This is about binders for the STY0301 family protein from Caulobacter.

Target sequence: MRRYLLSMIAVGTMMTATAAHAVQMSCPASQKSKALNAASLFDGPPEGMVELRPEEGKEKNGLLRTYWMLGDIHKAGRVPHLVCGYEDGGQVVMKLGKTVRACIRFVRTDKKGASSVFSVRCE
Starting binder, the first reference: MIRERLRYLRRMFRKDPKDLSPDEQYEAVKTFNILLRELERTDPRLARRIRREFRRRFRYLYDRYIYFR

Structure prediction before any mutation:
Amino acid sequence: MRRYLLSMIAVGTMMTATAAHAVQMSCPASQKSKALNAASLFDGPPEGMVELRPEEGKEKNGLLRTYWMLGDIHKAGRVPHLVCGYEDGGQVVMKLGKTVRACIRFVRTDKKGASSVFSVRCE
Amino acid sequence: MIRERLRYLRRMFRKDPKDLSPDEQYEAVKTFNILLRELERTDPRLARRIRREFRRRFRYLYDRYIYFR
């Protein structure tokens, strides 16, 4: 249950327009008690190894926003796949449906310059 | 499937890179990465040669896709 989705569903007509801007998918923050630390976006199945390089956005409060636009993949009739990586090397693979237009990946850099993925939200 | 993938890449290397359609770009990157993953294990010298040629021919795609290292 998400506030965005519940609010949109409760007002019928707003569900279609506003829900399209709400978070539809995200990487789980943890898996088997290990934190999220990496994320990749694939055009098609990950075994095809066609990984998109993310575009860079703004950095704010120590979080660099990077993103992938998924429209070209959908237009080609292929399925974007989000792969979330965790500290133990575990992975979660998620197929992204046609209503998902973009994913935003937030990258944290520590004081020593090491970077890790803090969160991923797809809308 | 190595032979088929090499034949495909050689055909793409002969085309003007700007003439590749979006689907051809997708297939070229897919073919390259899958081929390189196998060749790094079995024929690393050929892998290095193909990686160099692909980067030279398709540098304009580097900003969009991640290549197998």
């Amino acid at each position: 249950m998400r506030r965005y989705l519940l609010s949109m569903i409760a007002v019928g007509t707003m569900m279609t327009a506003t829900a399209a801007h709400a978070v539809q998918m995200s990487c789980p923050a943890s898996q088997k008690s290990k934190a999220l630390n990496a994320a990749s976006l694939f055009d098609g199945p990950p075994e095809g190894m066609v990984e998109l390089r993310p575009e860079e956005g703004k950095e704010k409060n120590g979080l660099l926003r990077t993103y992938w636009m998924l429209g070209d993949i959908h237009k080609a009739g292929r399925v974007p796949h989000l792969v979330c990586g965790y500290e133990d090397g575990g992975q979660v693979v998620m197929k992204l449906g046609k209503t998902v237009r973009a994913c935003i990946r937030f990258v944290r850099t520590d004081k020593k310059g090491a970077s890790s993925v803090f969160s991923v939200r797809c809308e | 499937m190595i032979r088929e993938r090499l034949r495909y890449l050689r055909r793409m290397f002969r085309k003007d890179p700007k003439d590749l359609s979006p689907d051809e770009q997708y297939e070229a990157v897919k073919t390259f990465n899958i081929l390189l993953r196998e060749l790094e294990r079995t024929d690393p010298r050929l892998a290095r040669r193909i990686r160099r040629e692909f980067r030279r021919r398709f540098r304009y795609l580097y900003d969009r896709y991640i290549y197998f290292r």

Every structure and every binding outcome below is a computer prediction; nothing here has been measured at the bench.

### Candidate 1: R37K

R37 sits on the binder's helix 2 and lies against the target's M49. This mutation swaps one long, positively charged side chain for another.

R37K is predicted to be neutral for binding, so the reference stays as it was. K37 still rests on M49 in the model. The likely reason is simple: length and positive charge are both kept, so little changes at this spot.

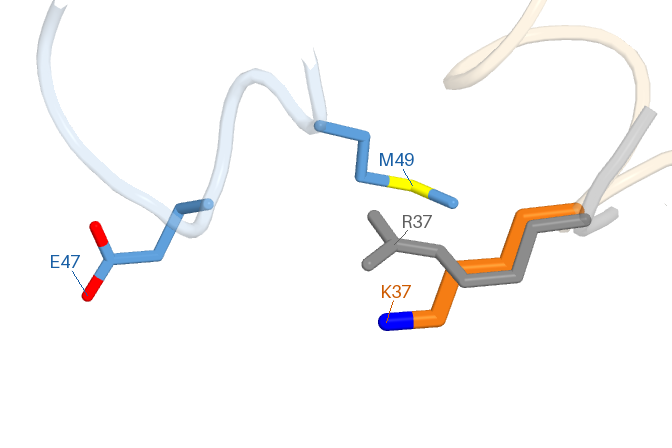
Close-up of R37K, with the old side chain in gray, the new one in orange, and the target's E47 and M49 in blue. Dashes in these pictures mark polar contacts in a single prediction; some don't hold up in repeat predictions, and the text doesn't count them.

### Candidate 2: Y62F and I66H

Two mutations near the binder's C-terminus. Y62, on helix 4, uses its backbone to hydrogen-bond the target's R53. I66, in the loop that follows, pairs backbone to backbone with the target's E51 and lies against E51 and R53.

The pair is predicted to compromise affinity for the target severely, and the reference is kept. F62 now makes only slight contact with R53, and the neighboring Y65 loses its own backbone hydrogen bond to R53. H66 keeps all of I66's listed contacts, though a more polar ring may suit that spot less well. The two changes can't be separated here.

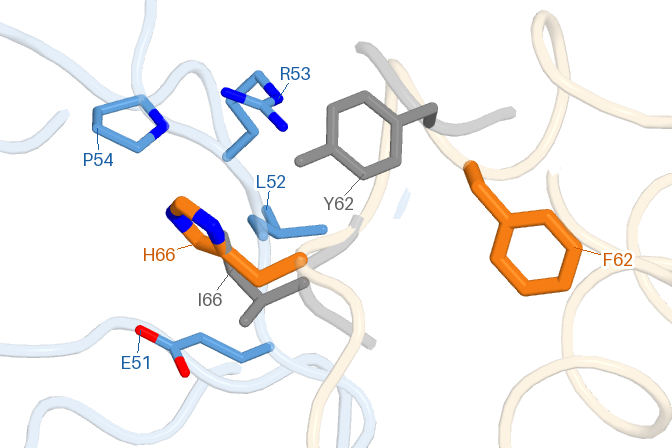
Close-up of Y62F and I66H, with the target's E51, L52, R53 and P54.

### Candidate 3: R37N and F68Y

R37 is back, this time becoming a short, uncharged asparagine. F68, in the C-terminal loop, also lies against the target's M49, and here it gains a hydroxyl.

With the reference as the baseline, this pair is predicted to lower affinity for the target. N37 still reaches M49, but Y68 has no lasting contact with the target. Two hydrogen bonds appear elsewhere, from Y26's side chain to the backbone of D43 and from D63's backbone to R53, and they evidently don't compensate. A plausible reading is that the added polarity suits greasy M49 poorly, but R37N may share the blame. The reference doesn't change.

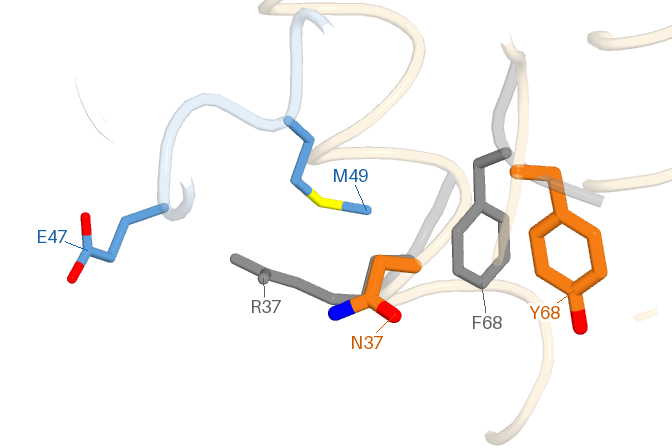
Close-up of R37N and F68Y, with the target's E47 and M49.

### Candidate 4: R37L and D63Y

Here R37 becomes a greasy leucine, while D63 on helix 4, which has only marginal contact with the target's R53, becomes a tyrosine.

Relative to the reference, the pair is predicted to weaken the association with the target by a wide margin, so it is dropped. The listed contacts hardly move: L37 still lies on M49, and Y63 is as marginal as D63 was. What does change is charge, since the binder loses a positive one at 37 and a negative one at 63. That may matter, but the contacts themselves don't explain so large a drop.

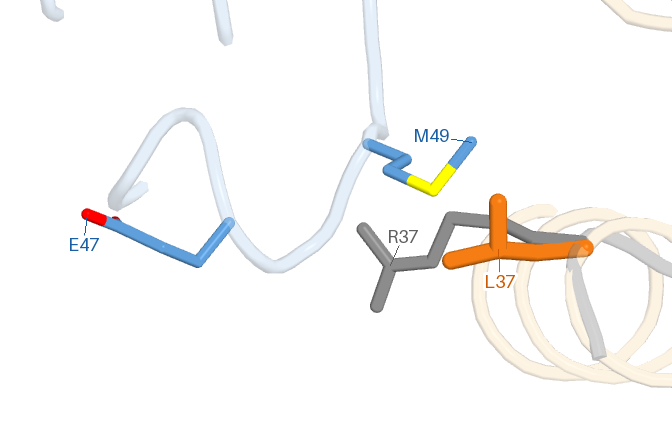
Close-up of R37L, with the target's E47 and M49.

### Candidate 5: F68I

A single mutation, which makes it easier to read. F68 lies against the target's M49, and isoleucine keeps the grease but loses the aromatic ring.

F68I, applied to this binder, is predicted to yield a much looser binder of the target, and the reference stands. I68 still touches M49, and I66 picks up contact with L52, but Y65's backbone hydrogen bond to R53 disappears. My inference is that the flat, broad ring covers M49 better than a smaller branched side chain does.

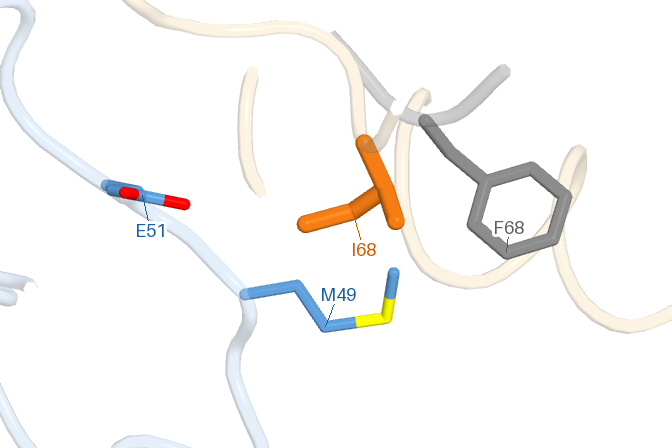
Close-up of F68I, with the target's M49 and E51.

### Candidate 6: Q25E and I34Q

Both positions are on helix 2. Q25 has no lasting contact with the target. I34 has only light contact with the target's E47, G48 and M49.

Provided this pair is present, the binder's hold on the target is expected to stay about the same, so the reference isn't replaced. Q34's side chain gains a hydrogen bond to the backbone of E47, while R64, over on helix 4, loses its salt bridge with D72. One gain and one loss may roughly cancel. E25 still touches nothing.

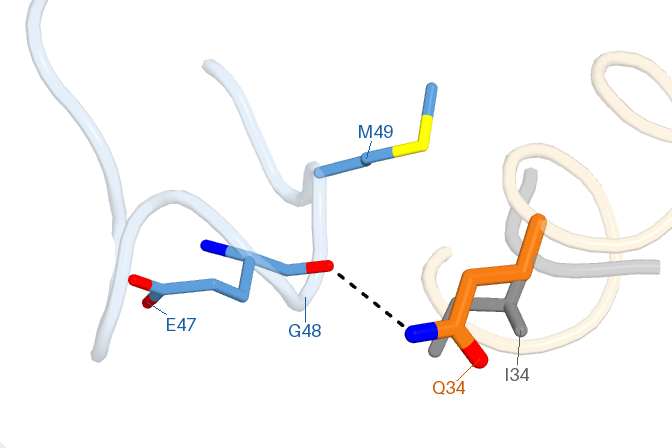
Close-up of I34Q, with the target's E47, G48 and M49.

### Candidate 7: D63E and I66E

D63 has marginal contact with the target's R53. I66 pairs backbone to backbone with E51 and lies against E51 and R53. Both become glutamate.

The pair is predicted to be unfavorable for binding, and the reference is retained. E63 gains a backbone hydrogen bond to R53, and E66 keeps the old contacts of I66. However, E66 also places a negative charge close to the target's E51, which is negative too. That repulsion is the likeliest cost, although D63E came along and can't be ruled out.

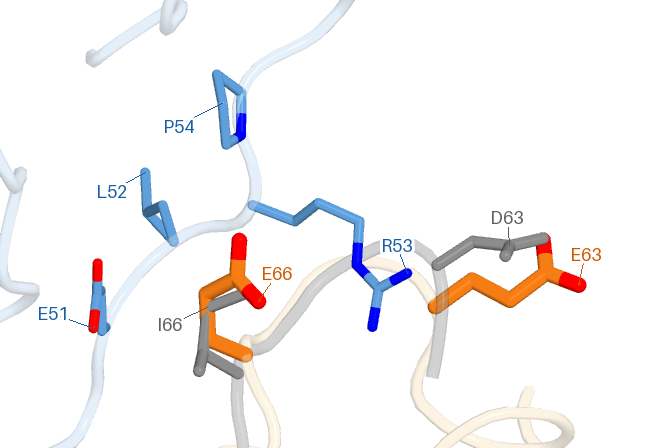
Close-up of D63E and I66E, with the target's E51, L52, R53 and P54.

### Candidate 8: Y8F

Y8 is on the binder's helix 1 and has no lasting contact with the target. The mutation removes one hydroxyl and keeps the ring.

The Y8F mutation is predicted to boost affinity for the target, and it becomes the new reference. F8 doesn't touch the target either, so the contacts don't explain the gain. Perhaps losing a polar group suits the binder's own packing, but that is a guess.

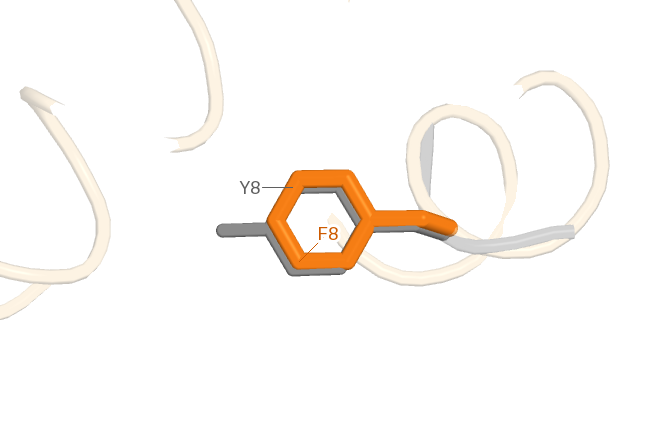
Close-up of Y8F, where no target residue is close enough to be drawn.

### Candidate 9: Y65M

From here the reference carries F8. Y65, in the C-terminal loop, lies against the target's V50 and L52, and its backbone hydrogen-bonds R53. Methionine is greasy and flexible but not aromatic.

With the reference as the baseline, Y65M is predicted to lower affinity for the target drastically, and it is not carried forward. M65 has no lasting contact with the target at all, and R64 loses both its backbone pairing with R53 and its salt bridge with D72. The aromatic ring seems to help anchor this whole stretch.

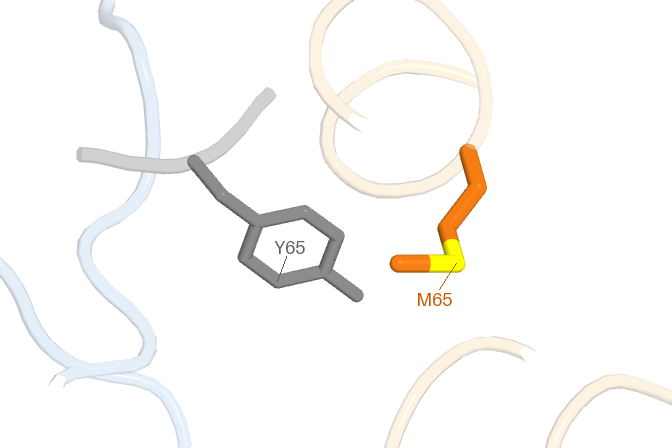
Close-up of Y65M, with the old binder laid onto the new pose and no target residue close enough to be drawn.

### Candidate 10: R37A and I66V

R37, lying on the target's M49, is cut back to alanine. I66, paired with E51 and resting on E51 and R53, becomes the slightly smaller valine.

Relative to the reference, this pair is predicted to weaken the association with the target, so the reference holds its place. Every listed contact survives: A37 still meets M49, and V66 keeps both its pairing and its packing. The lost length and charge at 37 could be the cause, but this candidate alone can't assign it.

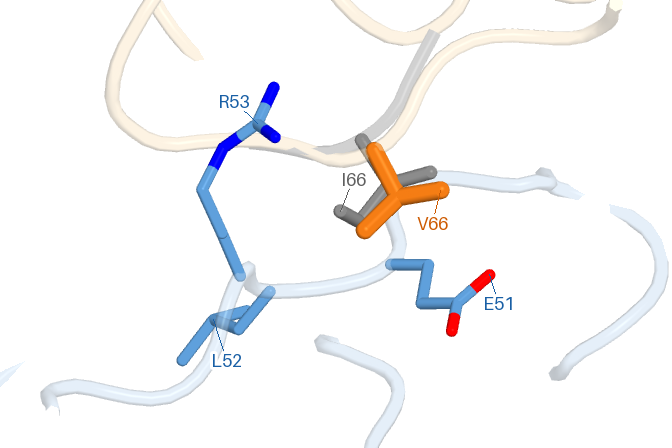
Close-up of I66V, with the target's E51, L52 and R53.

### Candidate 11: Y26D and I34V

Y26, on helix 2, lies against the target's D43, V50 and R78, and its side chain hydrogen-bonds the backbone of D43. I34 lightly touches E47, G48 and M49. They become aspartate and valine.

The pair is predicted to yield a far looser binder of the target, and the reference is unchanged. The model can't place either new side chain reliably, so no new contacts can be read. One likely problem is that D26 trades a broad ring for a small negative charge facing the target's own D43.

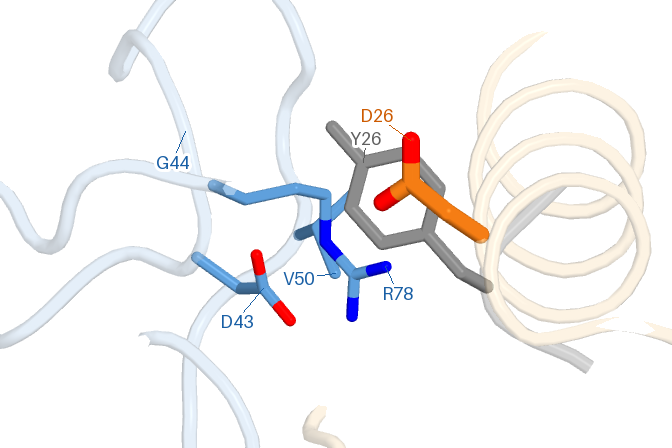
Close-up of Y26D, with the target's D43, G44, V50 and R78.

### Candidate 12: I34H and I66V

I34 has light contact with the target's E47, G48 and M49, and here it becomes histidine. I66V returns, at the position that pairs with E51 and lies against E51 and R53.

Provided both mutations are present, the binder's hold on the target is expected to tighten, and this candidate becomes the new reference. H34's side chain hydrogen-bonds the backbone of E47, and its ring lies against G48 and M49. V66 keeps I66's contacts. The visible gain is at 34, which makes H34 the likelier contributor, but the two were not tested apart.

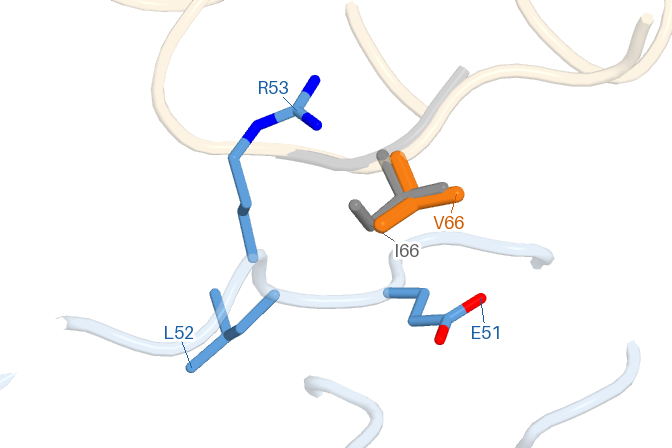
Close-up of I66V, with the target's E51, L52 and R53.

### Candidate 13: F32Y

The reference now carries F8, H34 and V66. F32 is on helix 2 but has no lasting contact with the target. The mutation adds a hydroxyl.

F32Y is predicted to be unfavorable for binding, so it goes no further. Y32 doesn't touch the target either, and the contacts give no explanation. If F32 is packed within the binder, an extra polar group could disturb it.

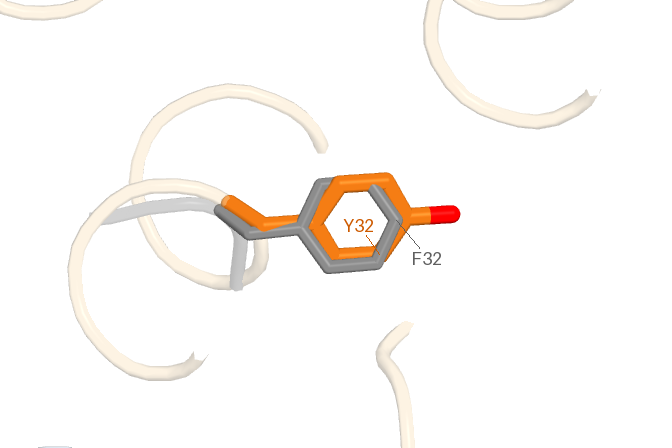
Close-up of F32Y, where no target residue is close enough to be drawn.

### Candidate 14: K30E and R64K

K30, on helix 2, lies against the target's G48 and V50. R64, on helix 4, pairs backbone to backbone with R53 and forms a salt bridge with D72. K30E reverses a charge; R64K keeps one.

The pair is predicted to compromise affinity for the target badly, and the reference remains. The binder docks differently: E30 now sits by M69, G71 and D72, with its negative charge near that of D72, while K64 meets R65, I104 and E123. The original interface appears not to tolerate the pair.

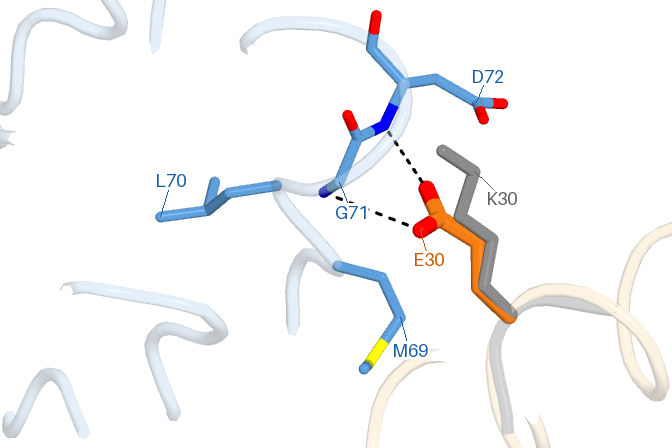
Close-up of K30E, with the old binder laid onto the new pose and the target's M69, L70, G71 and D72.

### Candidate 15: R37T and V66I

R37 lies on the target's M49, and V66 pairs with E51 and rests on E51 and R53. Here 37 becomes a short threonine, and 66 goes back to isoleucine.

With the reference as the baseline, the pair is predicted to lower affinity for the target sharply, and it is set aside. T37 makes only slight contact with M49, plausibly because it is too short. I66 adds contact with L52, and Y62 gains contacts with R53, but D63 and Y65 both lose backbone hydrogen bonds to R53.

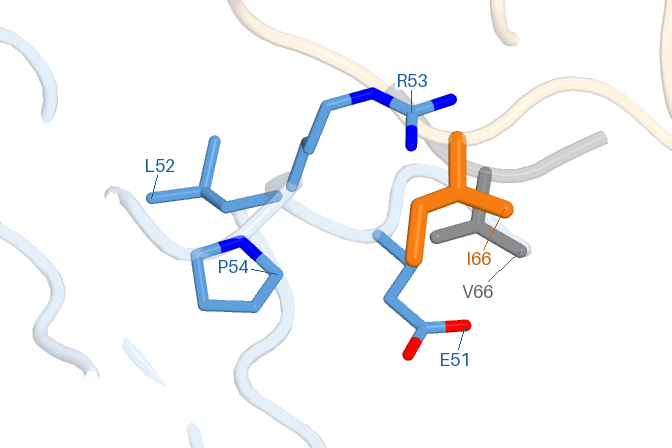
Close-up of V66I, with the target's E51, L52, R53 and P54.

### Candidate 16: R64K

This is R64K without K30E. R64 pairs with the target's R53 through its backbone and with D72 through its charge.

Relative to the reference, R64K is not predicted to alter the association with the target noticeably, so the reference stays. K64 keeps both the pairing and the salt bridge, as expected when a positive charge is preserved. It also shifts suspicion for candidate 14 toward K30E, or toward the combination.

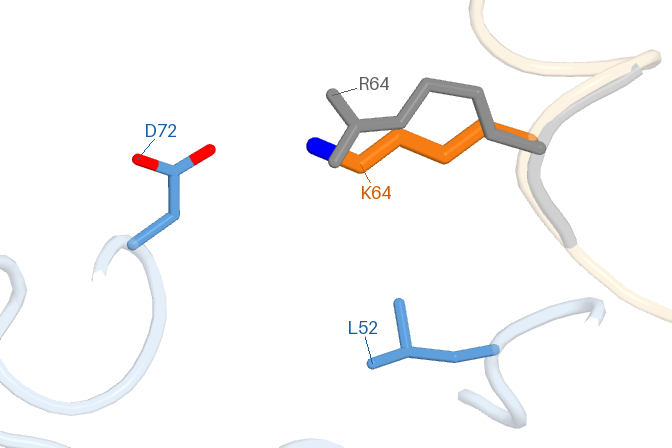
Close-up of R64K, with the target's L52 and D72.

### Candidate 17: F68I

The same mutation as candidate 5, now in the newer reference. F68 lies against the target's M49.

F68I, applied to this binder, is again predicted to yield a looser binder of the target, though the drop is less severe than before. I68 still touches M49, and Y26's side chain gains a hydrogen bond to the backbone of D43. Losing the aromatic ring remains the simplest explanation.

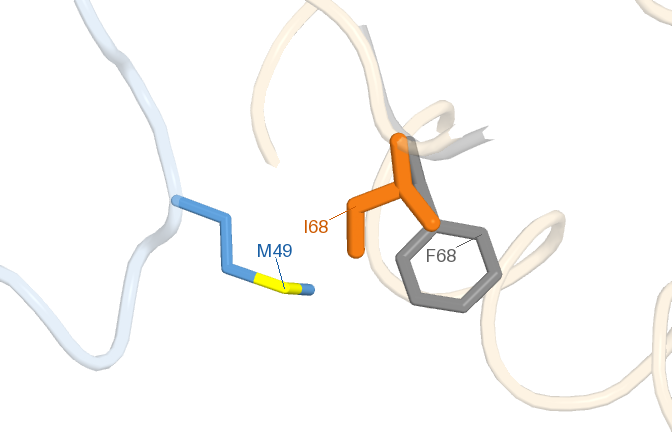
Close-up of F68I, with the target's M49.

### Where this ends up

The best design is the reference from candidate 12, which differs from the start by Y8F, I34H and I66V.

Final binder: MIRERLRFLRRMFRKDPKDLSPDEQYEAVKTFNHLLRELERTDPRLARRIRREFRRRFRYLYDRYVYFR

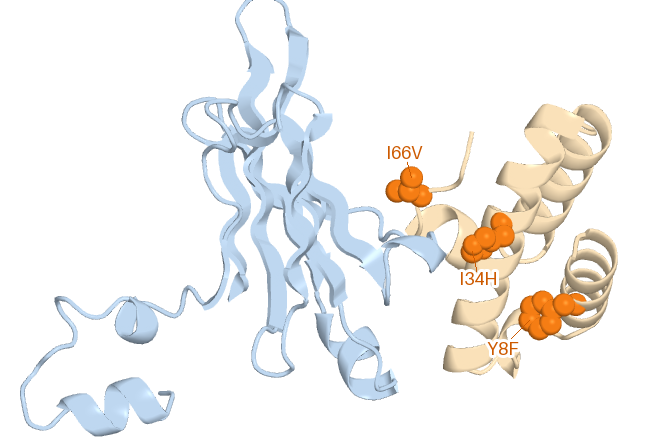
The whole final complex, with the target in pale blue, the binder in pale orange, and the side chains that differ from the start as orange spheres.

### What this target wants from a binder

The predictions favor a helix and a C-terminal loop that together cover the target's stretch from D43 to R53, with charged contacts at D72 and R78.

Aromatic side chains matter most clearly at 65 and 68. Methionine at 65 and isoleucine at 68 both lose ground on their own, so keep Y65 over V50 and L52, and F68 on M49. Y26 probably belongs in the same group, though its only replacement, aspartate, came with a second mutation.

At 37, keep a long, positive side chain: lysine does as well as arginine, while asparagine, leucine, alanine and threonine all appear in weaker candidates, each with a partner mutation. At 64, either arginine or lysine serves D72. At 30, avoid a negative charge, with the caution that glutamate was only tried alongside R64K.

Position 34 rewards a side chain that can hydrogen-bond the backbone of E47. Histidine looks best, again with some doubt because I66V came with it. At 66, a modest greasy residue such as valine or isoleucine fits beside E51; glutamate is a poor prospect there, and histidine is doubtful.

D23, V29 and N33 also touch the target but were never varied, so their importance is untested. Finally, don't ignore residues away from the interface: Y8F helps and F32Y hurts, without either touching the target.